A surface that mixes positive charge with exposed nonpolar side chains poses two chemical problems: the charges need partners in the right geometry, and the nonpolar groups need shelter from water. This site, on a type II toxin-antitoxin HigB family toxin from Bacteroidota, presented both, with lysines and arginines surrounding a partly hydrophobic set of strands.

Target: MNVIAYRSIREFYEKHPSTKQGLRTWYTILKSQVWKKPQDAVTTFGAKRVDILKNNRLCIDVKGNHIRVILSMHYEKNTAFIKWLGWHKDYDKLGNNVHTIHEIKRRK

Starting minibinder, 79 residues: QLEDDEDLRIIRKYAYFLLRYYERNGSEVYSASRVSLVMSFLSQFPDSDFNYDYDFDEDDFDFDEDADSVINFIRLYLQ

Folding the sequences together gives this model.
Amino acid sequence: MNVIAYRSIREFYEKHPSTKQGLRTWYTILKSQVWKKPQDAVTTFGAKRVDILKNNRLCIDVKGNHIRVILSMHYEKNTAFIKWLGWHKDYDKLGNNVHTIHEIKRRK
Amino acid sequence: QLEDDEDLRIIRKYAYFLLRYYERNGSEVYSASRVSLVMSFLSQFPDSDFNYDYDFDEDDFDFDEDADSVINFIRLYLQ
């Protein structure tokens, strides 16, 4: 599928070099997928690593890194938008914001 | 269909970055059909409702990784 944007992953692993291999592997797997429905993400990554959220969103656990990624899914356009990426502990602090959060740009 | 206003704003921003990239690096990197496609997409939106200076950060976009994804989204959007 189309994944937008790679910069979100690159910025994180440039700050946290031990996460680079796990994030790039996860990204490559995601890029190779075609999902028609949320259950297809569960098939790809496993039920314990995928949370189905409101507003066509998913949370995916990046194996081995304690990282959560929130995706906004556009199944009809074969596209996923990375809305948030961070540590599991920081994900737990978002609460209901997981359904609506947008990544804030540096210049804003 | 507009599935997320913020996701569409992201694509509009990256479409603008693609045009600026092509202007700086010449047409030999990309076909005229990709330029025409991106211009057709952007023409659907009033220029007055998009603040390029407010959202503009060329470092947000990795051309090697994201260019094809943006083009593919735009193709499906215009169908």

All structures and outcomes came from a computational model, with nothing measured in an assay. Each variant was compared with the parent sequence, the best design up to that point, and only an improvement replaced it.

For aspartates 57 and 60 to asparagine with phenylalanine 73 to isoleucine, predicted binding was lower. Position 57 had no steady contact either way, but neutral Asn60 lost the salt bridge to target Arg7. Ile73 packed against target Asn2, Ile4 and Thr79, giving up the ring's contacts with Lys77 and Phe81. Either loss could have mattered.

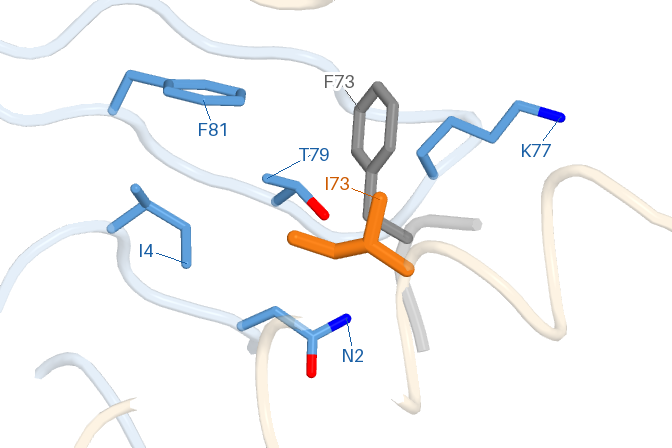
Phenylalanine 73 to isoleucine near target Ile4, Thr79 and Phe81, with the old side chain gray, the new orange and target residues blue. Only one of the repeated predictions is pictured each time, with dashes for its possible hydrogen bonds; the text goes by what most predictions agree on, which may be fewer bonds.

The variant with aspartate 7 and tyrosine 77 both changed to alanine was expected to bind far less avidly than the parent sequence. In the first helix, Asp7 had hydrogen-bonded to target Ser72 and His74 and paired with Lys83; a methyl group kept only the contact with Phe81. Ala77, in the third helix, hardly reached target Lys77.

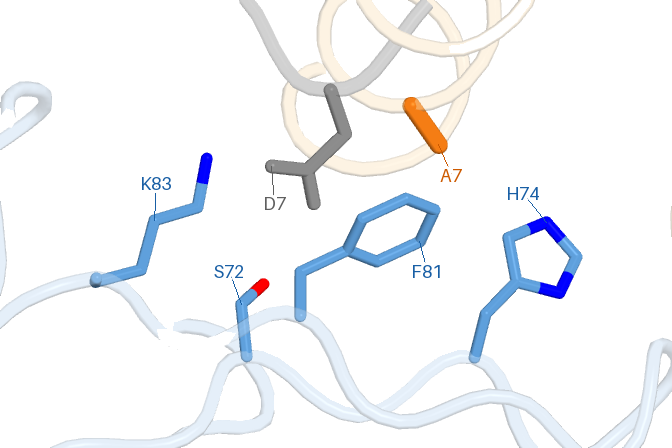
Aspartate 7 to alanine beside target Ser72, His74, Phe81 and Lys83.

Glutamate 3 was changed to glutamine and aspartate 59 to asparagine. Predicted binding stayed about level. Gln3 gained hydrogen bonds to target Ser72 and the Asn55 backbone, while Asn59 lost a faint contact with target Arg10. The new bonds brought no evident net benefit.

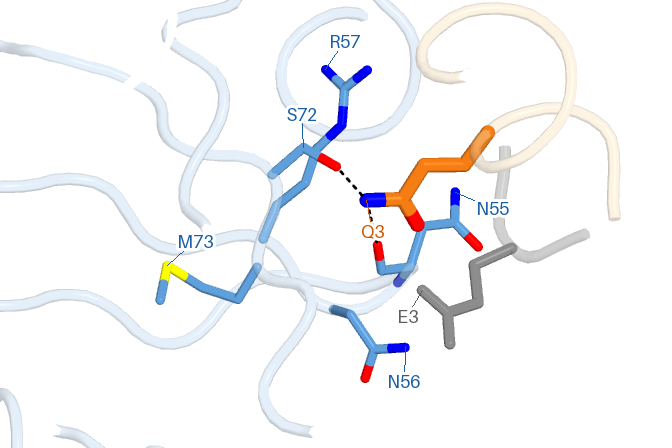
Glutamate 3 to glutamine near target Asn55 and Ser72, with the old binder laid onto the new pose.

Glutamine 1 to lysine with aspartate 7 to methionine sent predicted binding far down. Position 1 stayed clear of the target. Met7 still lay against target His74 and Phe81 but made neither the hydrogen bonds nor the salt bridge, suggesting that bulk could not replace a carboxylate there.

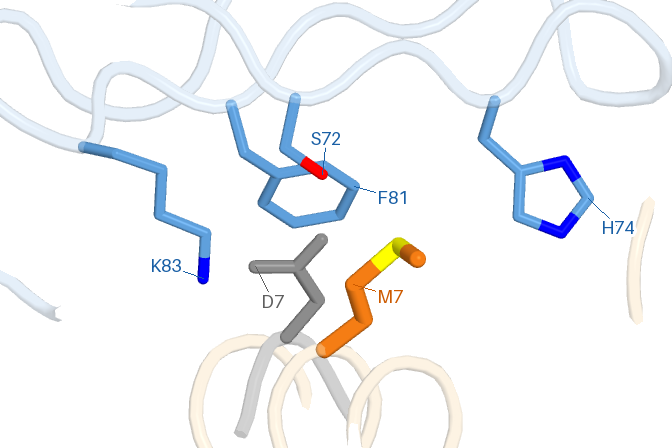
Aspartate 7 to methionine among target Ser72, His74, Phe81 and Lys83.

Next came aspartate 59 to glycine with aspartate 66 to serine, and the prediction was reduced binding. Gly59 gained a backbone hydrogen bond to target Arg10. In the third helix, however, Asp66 had rested on target Ala5 and Tyr6 and accepted a hydrogen bond from the Tyr6 backbone. The shorter serine only grazed them, the likelier cause.

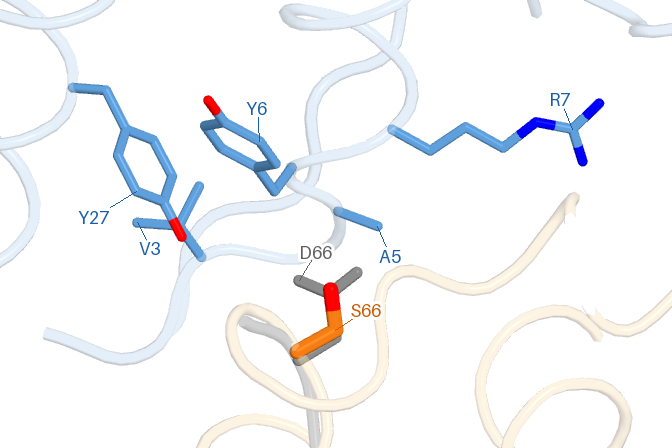
Aspartate 66 to serine beside target Ala5 and Tyr6.

Carrying glutamate in place of aspartates 7 and 62, the binder formed a weaker modelled interaction than the parent sequence. Both residues kept their salt bridges, to target Lys83 and Arg10 respectively, but Glu7 stopped packing against His74, and binder Ile10 and Asp66 lost packing too. The longer side chains may have disturbed the fit despite their unchanged charge.

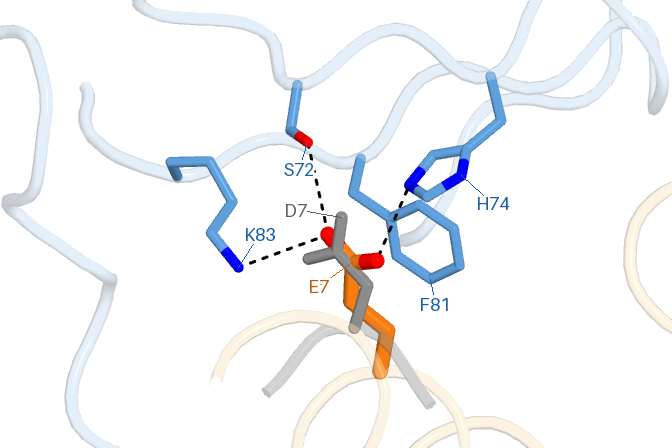
Aspartate 7 to glutamate with target Ser72, His74, Phe81 and Lys83.

For tyrosine 14 to isoleucine with valine 70 to phenylalanine, predicted binding was much lower. Tyr14 had reached from the first helix to cover target Ile4 and Ala5, whereas Ile14 held no steady contact. Phe70, like the valine, only brushed Ile4. Hydrophobicity without reach was apparently insufficient at position 14.

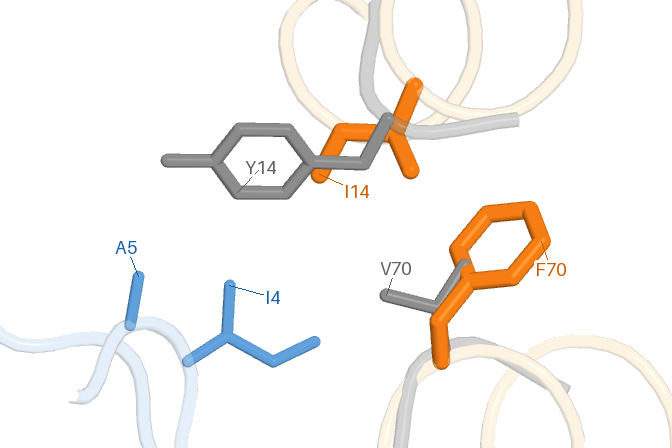
Tyrosine 14 to isoleucine and valine 70 to phenylalanine near target Ile4 and Ala5.

The isoleucine 10 to leucine, tyrosine 14 to arginine variant was expected to bind far less avidly. Leu10 preserved the packing on target Phe81, but Arg14 scarcely met Ile4 and Ala5. A flexible, charged chain was probably a poor substitute for a ring over this nonpolar patch.

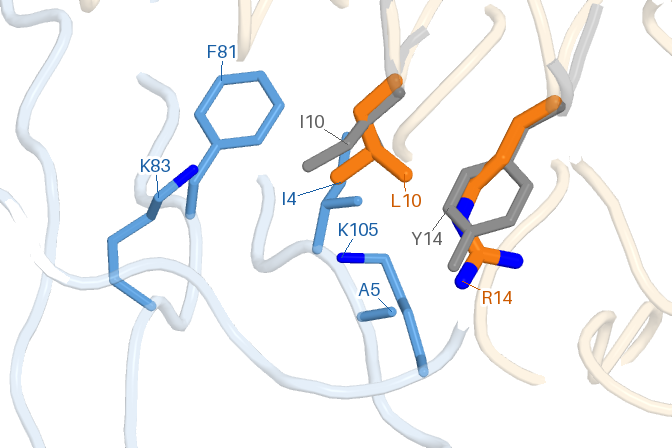
Isoleucine 10 to leucine and tyrosine 14 to arginine with target Ile4, Ala5 and Phe81.

Aspartate 59 was changed to glutamate and leucine 76 to isoleucine. The computed outcome was essentially no change. Glu59 found no steady partner, and Ile76 leaned on target Lys77 as leucine had, so either branched shape seemed to serve.

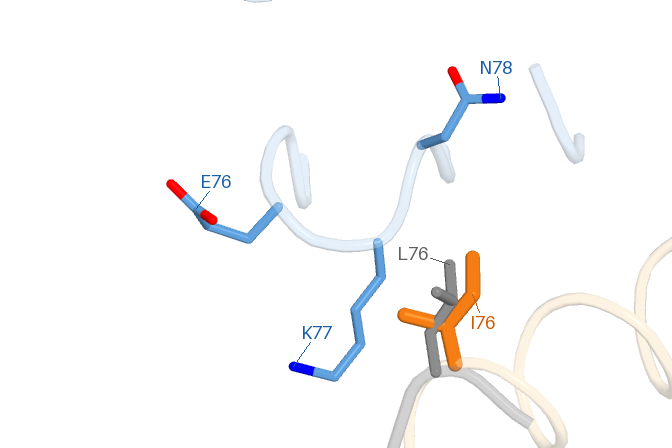
Leucine 76 to isoleucine beside target Lys77.

Aspartate 53 to asparagine with aspartate 59 to serine moved predicted binding up. Loop position 53 had no steady contact before or after. Ser59 made a backbone hydrogen bond to target Arg10, and nearby Asp62 added packing on Arg10 and a hydrogen bond to the Arg7 backbone. The loop may have settled more closely, though neither change was tested alone. This became the parent sequence.

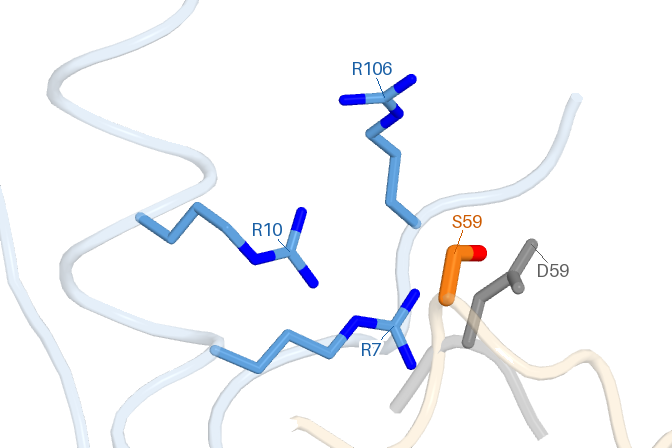
Aspartate 59 to serine near target Arg7 and Arg10.

Isoleucine 11 to valine, tyrosine 14 to lysine and aspartate 66 to asparagine came next, and the prediction was sharply reduced binding. Val11 lost target Ile4, Lys14 lost Ala5, and Asn66 lost the hydrogen bond to the Tyr6 backbone. The loop's new hydrogen bonds also vanished. Several neighboring contacts had failed together, so no single change could be blamed.

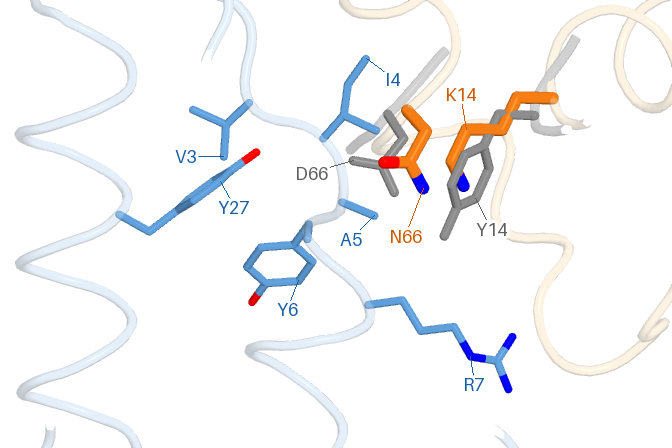
Aspartate 66 to asparagine and tyrosine 14 to lysine by target Ile4, Ala5 and Tyr6.

Carrying glutamate 6 to aspartate, isoleucine 11 to threonine and aspartate 64 to glutamate, the binder formed a stronger modelled interaction. Asp6 kept the contact with target His102 and added a salt bridge to Lys83. Thr11 gave up most of its packing, and position 64 stayed off the target. Elsewhere, binder Ile10 and Lys13 engaged target Glu103, and Phe73 reached Ile4, suggesting a better seated binder. All three changes entered the parent sequence.

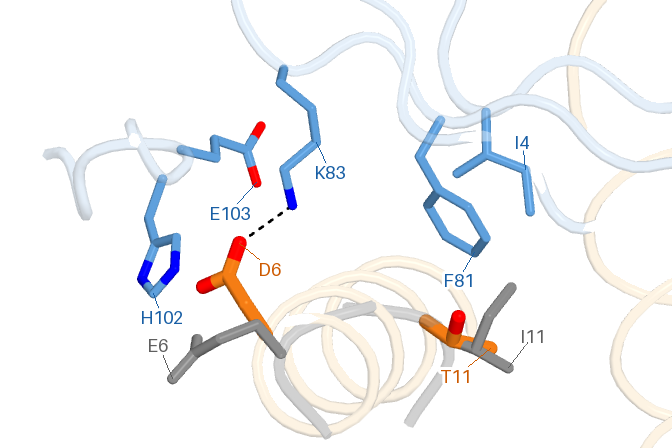
Glutamate 6 to aspartate and isoleucine 11 to threonine near target Phe81, Lys83 and His102.

For aspartate 6 back to glutamate with glutamate 28 to serine, predicted binding was lower. Glu6 lost the bridge to target Lys83, and binder Ile10 and Lys13 left target Glu103. Since position 28 had no steady contact, the shorter acid at position 6 seemed the better fit in this setting.

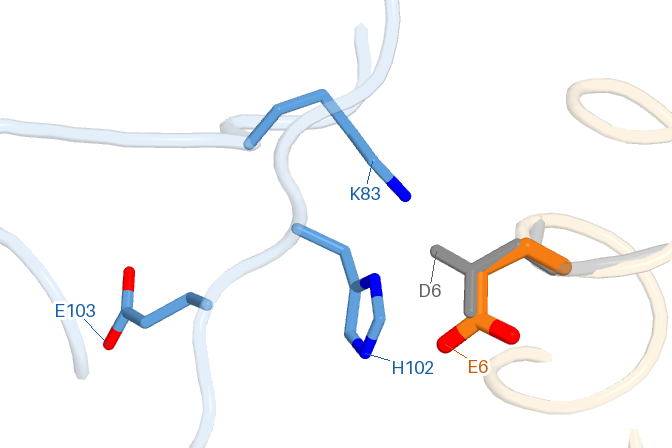
Aspartate 6 to glutamate with target Lys83, His102 and Glu103.

The phenylalanine 61 to valine, tyrosine 77 to leucine variant was expected to bind less avidly. Leu77 retained little of the ring's contact with target Lys77, and the bridge from binder Lys13 to target Glu103 disappeared. Position 61 had no steady target contact, though an effect on the loop's shape remained possible.

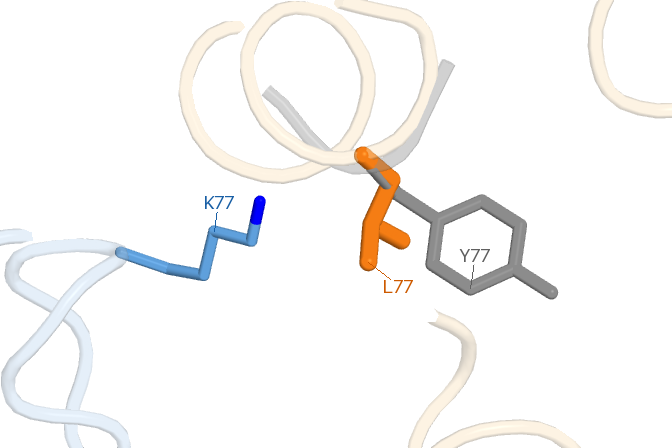
Tyrosine 77 to leucine beside target Lys77.

Glutamate 3 was changed to valine and aspartate 6 to glutamate. Predicted binding was about unchanged. In this parent sequence Glu3 had engaged target Arg57 and Ser72; Val3 packed on His74 and Lys77 instead. The Asp6 bridge and the Ile10 and Lys13 contacts with target Glu103 were again lost, so the valine's packing may have compensated.

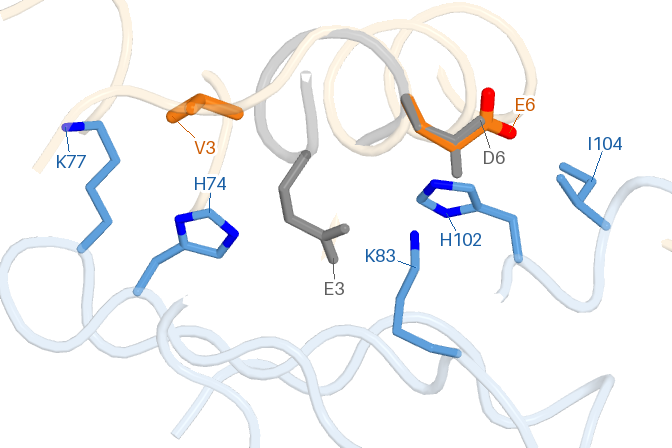
Glutamate 3 to valine and aspartate 6 to glutamate near target His74, Lys77 and Lys83, with the old binder laid onto the new pose.

Aspartate 6 to glutamate, arginine 9 to phenylalanine and phenylalanine 17 to alanine brought predicted binding down. Arg9 had paired with target Glu103 and lain along Lys105, and Phe9 did neither. Ala17 lost a marginal contact with target Arg7. The losses seen before with Glu6 recurred, leaving the arginine's share uncertain.

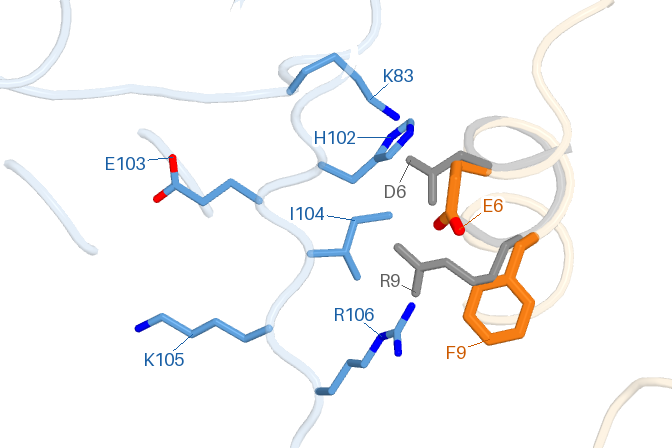
Aspartate 6 to glutamate and arginine 9 to phenylalanine with target Lys83, Glu103 and Lys105.

Aspartate 6 to glutamate and arginine 9 to phenylalanine were then combined with serine 33 to arginine, and the prediction was reduced binding. Position 33, in the second helix, made no steady contact either way. The same bridges to target Lys83 and Glu103 broke, pointing to the shared pair of changes.

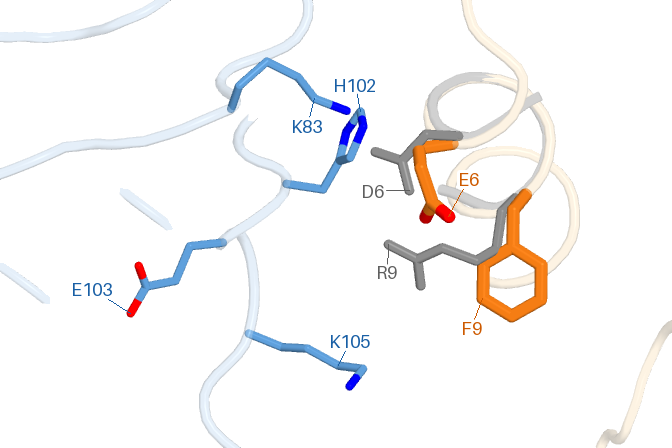
Aspartate 6 to glutamate and arginine 9 to phenylalanine near target Lys83, His102 and Glu103.

Carrying tyrosine 54 to glutamine and serine 69 to leucine, the binder formed a far weaker modelled interaction. The model could not place it reliably, so the new contacts were unknown. Tyr54 had only skimmed target Lys108, whereas Ser69 had sat against Asn2 and hydrogen-bonded to Lys31 and the Val3 backbone. Leucine lacks the hydroxyl and may have been too large.

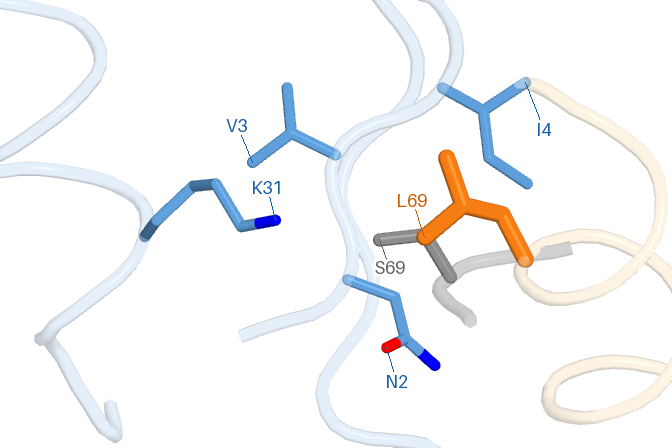
Serine 69 to leucine among target Asn2, Val3 and Lys31.

For aspartate 60 to tyrosine with aspartate 66 to isoleucine, predicted binding was much lower. Tyr60 traded salt bridges with target Arg7 and Lys108 for a backbone hydrogen bond to Arg10. Ile66 still touched target Ala5 but could not accept the Tyr6 backbone's hydrogen bond. Both sites probably needed their carboxylates.

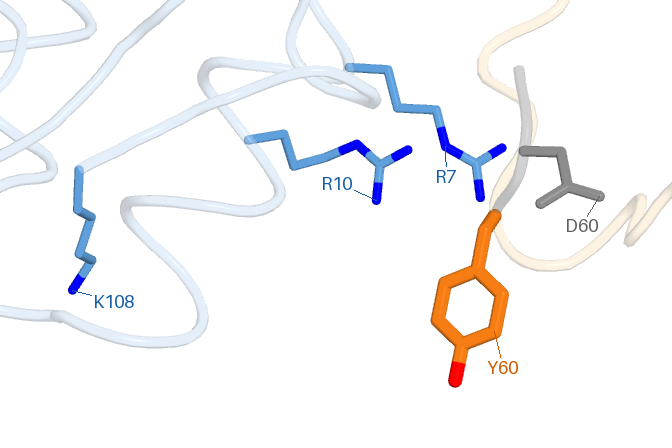
Aspartate 60 to tyrosine near target Arg7, Arg10 and Lys108.

The best design was therefore the parent sequence with Asp6, Thr11, Asn53, Ser59 and Glu64. It was predicted to bind better than the start, through a confidently modelled interface.

Final sequence: QLEDDDDLRITRKYAYFLLRYYERNGSEVYSASRVSLVMSFLSQFPDSDFNYNYDFDESDFDFEEDADSVINFIRLYLQ

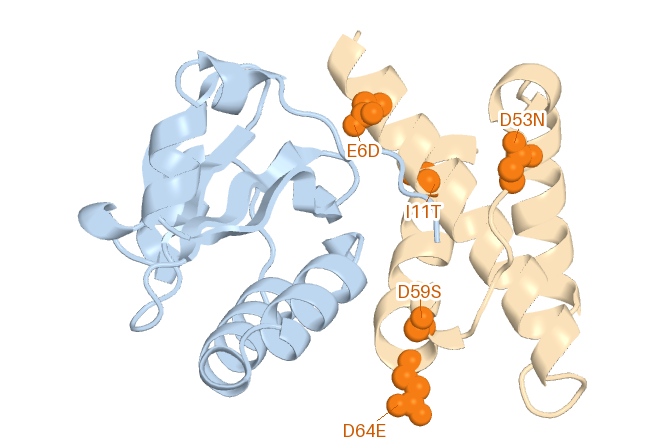
The final complex, target pale blue and binder pale orange, with side chains that differ from the start as orange spheres.

Although changes always came in groups, the predictions consistently favored well-placed, short acids: Asp7 for target Ser72, His74 and Lys83, Asp66 for the Tyr6 backbone, and Asp60 and Asp62 for Arg7 and Arg10. Asp6 was usually preferred beside target Lys83, with basic Arg9 and Lys13 facing Glu103. The predictions also favored rings at binder positions 14, over target Ile4 and Ala5; 73, against Phe81; and 77, along Lys77. Small, polar side chains suited positions 59 and 69, while positions 3 and 76 tolerated some variety. The changes to avoid, by these predictions, were neutralizing the acids at 7, 60 and 66, lengthening those at 7 and 62 together, replacing the contacting rings, and crowding position 69.